We start with a minibinder of 75 residues, seated against an acyl-CoA thioesterase from Planctomycetota.

Here is the target: MAYSNTYAIRFNDVDHARILYYPTFLHYFHCCFEDFFEHAVGFHYKRVLTEHRVGFPVVHLDVDFKSPLRFGDHVQFTLNVERIGTKSVTFHYVGKRVETEVQCVEASITTAVMNMDTYQAIELPSQYREWFTKHLAK

And here is the starting design: DLFDEYFNREYLRRFLRDVVEQLPDFDPDLFGPVIVIFRFPTDDGGYIRVFIIIRPNGDYRFKVTYDDELFEEFQ

The binder's first strand paired, backbone to backbone, with the target strand running from Val59 to Phe65. Its first helix lay across target Tyr21, Pro23 and Leu26, while a loop tucked binder Phe31 among target Pro57, Val59, Ala112, Met114 and Ala121.

All structures and binding changes here were computed, and none was measured at the bench. Each trial made a few swaps in the best design so far, which I'll call the template.

## Trial 1

The bottom line on P24F and F38W was essentially unchanged predicted binding. Binder position 24 let go of target His30 and Val58, while the larger Trp38 traded target Leu61 and Phe65 for Tyr22 and Phe25. Gains and losses may have cancelled, and the template stayed.

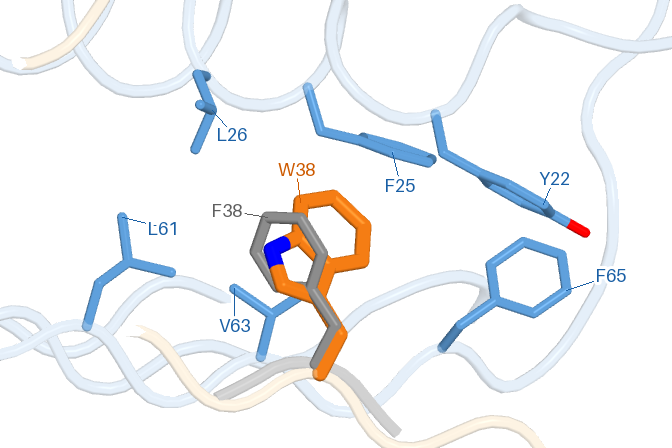
F38W among target Tyr22, Phe25, Leu26 and Phe65, with the old side chain gray, the new one orange and target residues blue. Only one of the repeated predictions is pictured each time, with dashes for its possible hydrogen bonds; the text follows the consensus of the predictions, so the two can differ.

## Trial 2

With Y6S, Y11W and R39E, modelled binding came out weaker than the template's. No reliable placement emerged, so we cannot read the new contacts. Binder Arg39 had formed a salt bridge with target Asp62, and a glutamate there might have been repelled.

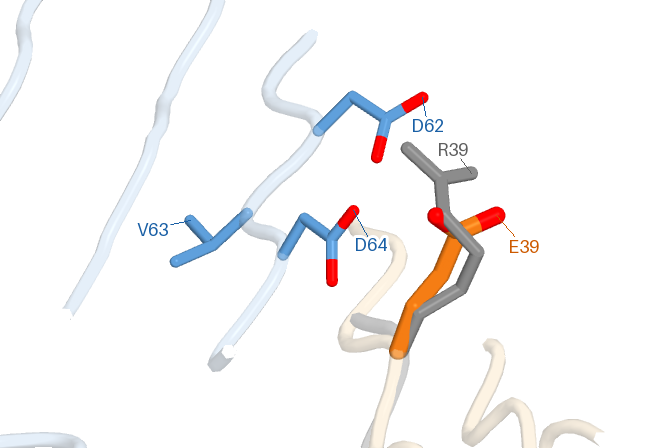
R39E beside target Asp62, Val63 and Asp64.

## Trial 3

The change was Y6S with V34I, and the predicted hold was neither tighter nor looser. Binder Ser6 lost the tyrosine's contacts with target Asp15 and Ile19, while Ile34 still rested on target Val59. The salt bridge to target Asp62 also went, suggesting that this pose could spare it. Neither swap was kept.

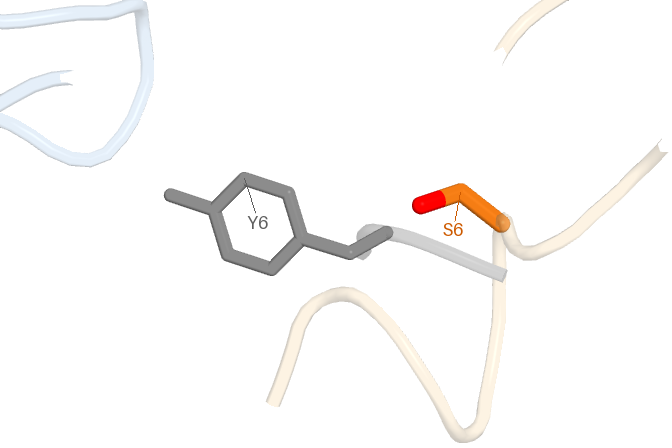
Y6S, with the old binder laid onto the new pose and no target residue near enough to draw.

## Trial 4

Q22I, D27N and D43E probably made a better binder, by the prediction, and all three entered the template. Binder Gln22 had touched target Leu26, whereas Ile22 also reached Pro23 and His27. Nearby, binder Asp25 gained target Pro57. Binder positions 27 and 43 had no lasting contact, so a nonpolar residue suiting a largely nonpolar patch is the natural reading, though Q22I was never tested alone.

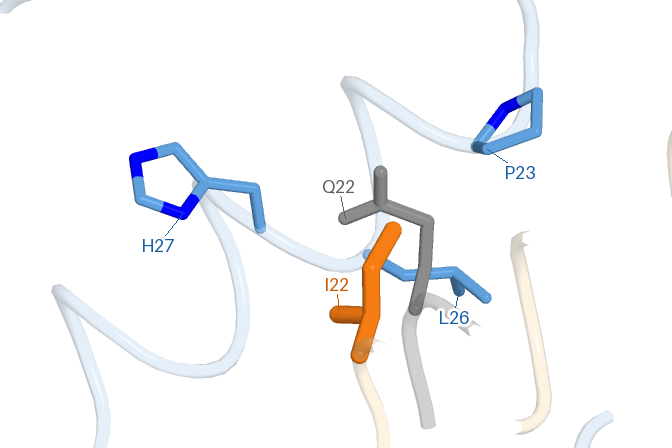
Q22I beside target Pro23, Leu26 and His27.

## Trial 5

Relative to the template, Y11F and D25R seemed to strongly favor the modelled complex. The binder shifted. Its Tyr11 had lain on target Tyr21, but Phe11 met Tyr22 and Phe65, an aromatic patch that may suit a ring without a hydroxyl. Binder Arg25 gave up the aspartate's contacts with target Pro57 and Met114.

Meanwhile, binder Tyr6 reached target Pro68, and binder Phe7 settled on target Phe65 and Lys66. Either swap could have driven the move, and both were carried forward.

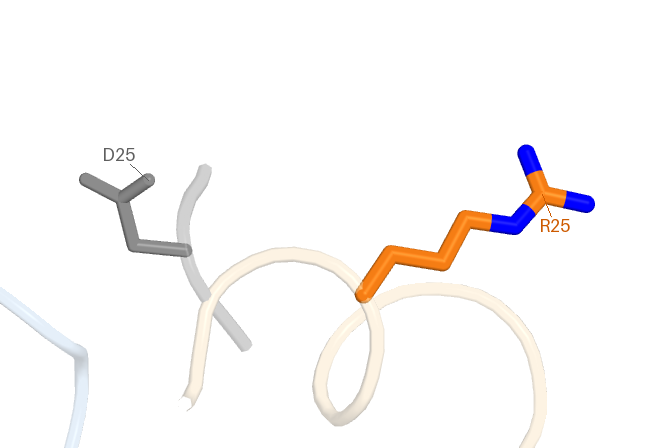
D25R, with the old binder laid onto the new pose and no target residue near enough to draw.

## Trial 6

For predicted binding, F15I and F26Y were very detrimental. Binder Phe15 had rested on target Leu26 and Phe65, but the smaller isoleucine found no steady partner. Binder position 26, previously just grazing target Pro57, now hydrogen-bonded to His27 and touched His30. The binder moved, and its Tyr6 and Phe7 lost their recent gains.

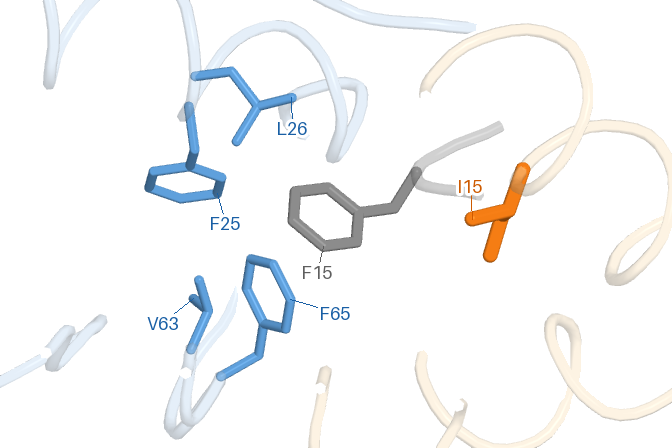
F15I with target Phe25, Leu26, Val63 and Phe65.

## Trial 7

The bottom line on G32E, F38L and N57D was much poorer computed binding. Binder Leu38 kept target Val63 and Phe65, Glu32 brushed target Val59, and binder Asp57 stayed out of contact. Yet the pose shifted, pulling binder Phe7 off target Phe65. The local contacts explain little, although glycine permits backbone shapes that this loop may have needed.

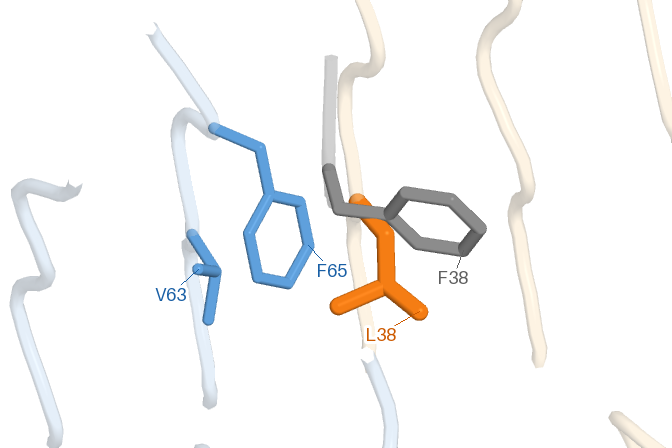
F38L beside target Val63 and Phe65.

## Trial 8

With F26Y and D29I, predicted binding came out far weaker than the template's. Binder position 29 had no stable contact before or after. Tyr26 again bonded to target His27, and again the binder slid. A new hydrogen bond, then, can come with a poorer overall fit.

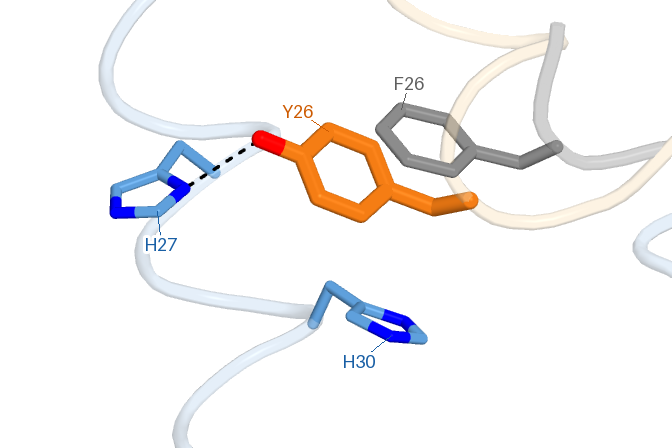
F26Y near target His27 and His30, with the old binder laid onto the new pose.

## Trial 9

The swaps were V19T, D29I and G32E, and the modelled hold was much looser. Binder position 19 exchanged faint contacts with target Leu26 and Leu61 for one with Pro23. Binder Ile29 and Glu32 gained target Tyr119 and Val59, respectively, but that apparently could not offset a shift that dislodged binder Tyr6 and Phe7.

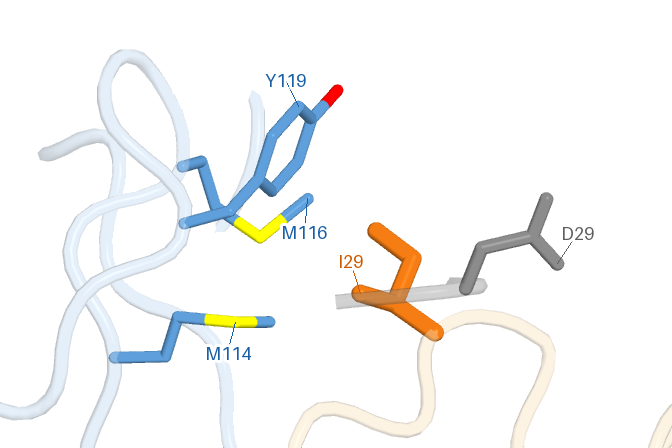
D29I near target Met114, Met116 and Tyr119, with the old binder laid onto the new pose.

## Trial 10

V19T, F31P and N57D probably made a worse binder, as computed. Binder Phe31 had filled a broad, mostly nonpolar site, where proline only skimmed target Ala112. Binder Thr19 grazed target Tyr22, Asp57 remained unengaged, and binder Ile22 lost target Leu26. The missing ring seems the likeliest cause.

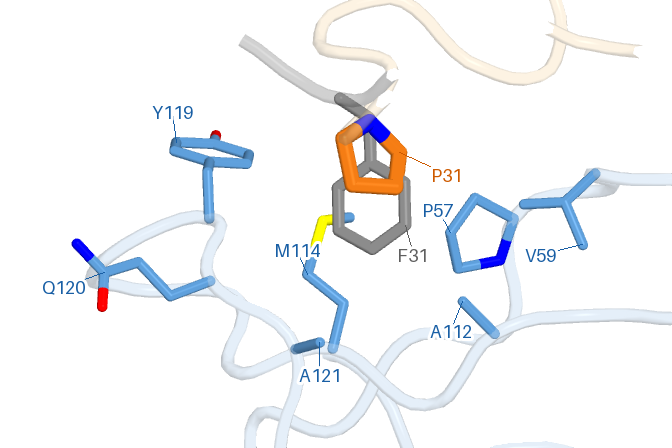
F31P among target Pro57, Val59, Ala112, Met114 and Ala121.

## Trial 11

Relative to the template, Y6M, F15W and I35H seemed to strongly disfavor the predicted complex. Binder Met6 lost the tyrosine's hydrogen bond to the backbone of target Leu69 and moved to Tyr22. Binder Trp15, perhaps too bulky for the old site, left target Leu26 and Phe65 for Tyr21, Tyr22 and Pro23. Binder His35 preserved the strand pairing through the shift.

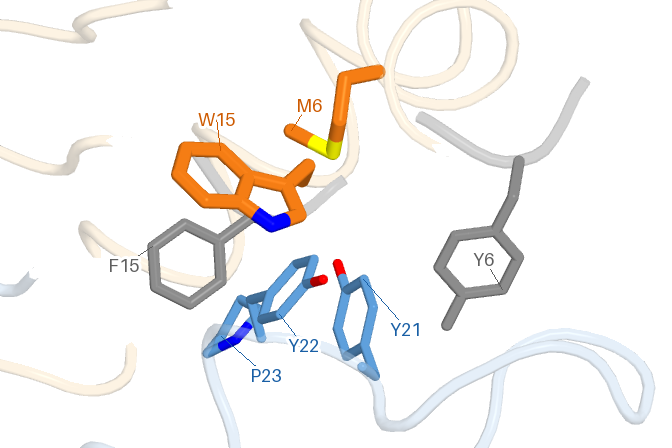
F15W and Y6M near target Tyr21, Tyr22 and Pro23, with the old binder laid onto the new pose.

## Trial 12

For modelled binding, F15I, F31P and I35T were highly detrimental. Binder Ile15 disengaged, and Pro31 only brushed target Met114 and Tyr119. Binder Thr35 kept the backbone pairing and added a hydrogen bond to target His60, apparently too little to replace two aromatic rings as the binder moved.

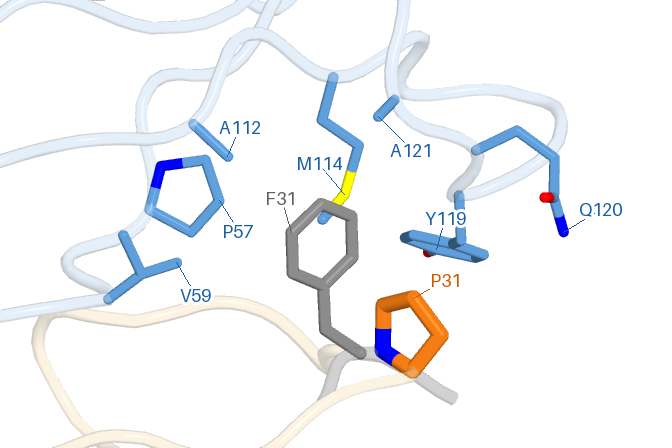
F31P with target Pro57, Val59, Met114 and Tyr119.

## Trial 13

The bottom line on I22L, F31L and V34I was far poorer predicted binding. Binder positions 22 and 34 kept target Leu26 and Val59, but Leu31 retained only Met114 of the ring's target partners, and the pose changed. Being hydrophobic was seemingly not enough there.

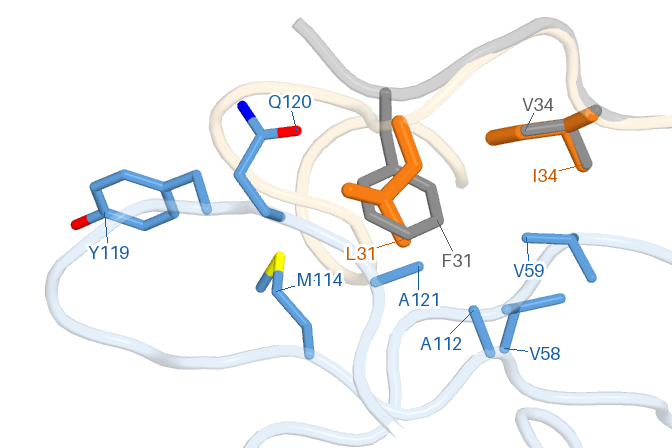
F31L and V34I with target Val59, Ala112, Met114 and Ala121.

## Trial 14

With Y6D, F11M and F15I, computed binding came out much weaker than the template's. Binder Asp6 and Met11 held nothing steadily, and Ile15 moved to target Tyr22 in a shifted pose. Removing three rings probably dismantled the aromatic cluster around target Phe65 and Pro68.

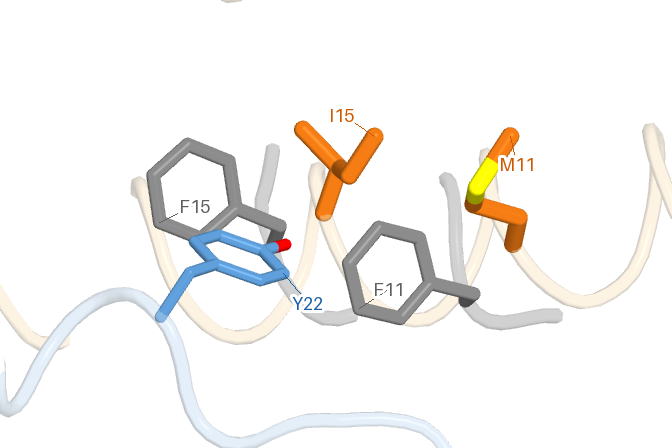
F15I and F11M near target Tyr22, with the old binder laid onto the new pose.

## Trial 15

The change was G32E with G46D, and the predicted hold was far looser. Neither binder glycine had engaged the target, and afterwards only Glu32 grazed it, at Val59. Still, binder Tyr6 swung back to target Asp15 and Ala17. The swapped residues' contacts don't explain this, and backbone strain is only a guess.

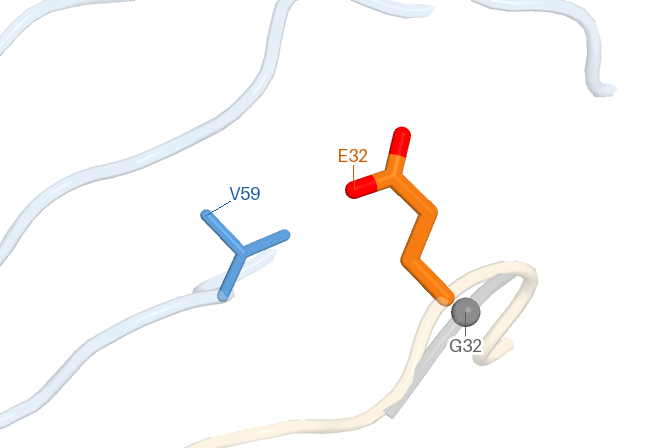
G32E beside target Val59.

## Trial 16

F26Y and G32E probably made a much worse binder, according to the prediction. Binder Tyr26 once more found target His27 and His30, while Glu32 lightly touched target Val59. The binder shifted and its Phe7 left target Phe65 and Lys66, echoing the earlier trials containing either swap.

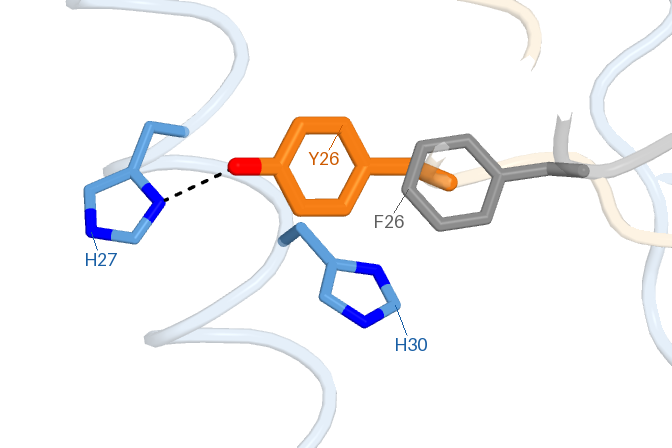
F26Y beside target His27 and His30.

## The design and its target

The best design was the template from trial 5, carrying Y11F, Q22I, D25R, D27N and D43E. It was predicted to bind far better than the start, with a confidently modelled interface.

Here is its sequence: DLFDEYFNREFLRRFLRDVVEILPRFNPDLFGPVIVIFRFPTEDGGYIRVFIIIRPNGDYRFKVTYDDELFEEFQ

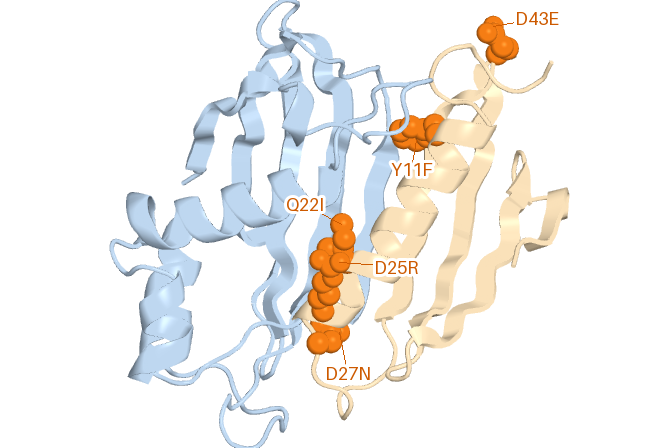
The whole final complex, with the target pale blue, the binder pale orange and side chains that differ from the start as orange spheres.

So what did the predictions favor? The foundation was a strand, with binder Ile35, Ile37 and Arg39 pairing along target Val59 to Phe65, and the arginine's positive charge meeting target Asp62. Beside it, the favored pose gathered binder Phe7, Phe11 and Phe15 around target Phe65, with binder Tyr6 bonded to the backbone of target Leu69. It also placed a nonpolar binder Ile22 on target Leu26, and the full ring of binder Phe31 among target Pro57, Val59, Ala112 and Met114.

The predictions disfavored designs with isoleucine or tryptophan at binder position 15, proline or leucine at 31, tyrosine at 26, or glutamate at 32. Those swaps always came with others, so individual blame remains an inference. But every large predicted loss pulled binder Phe7 off target Phe65 and Lys66, which argues for keeping the aromatic cluster seated, even at the cost of new contacts elsewhere.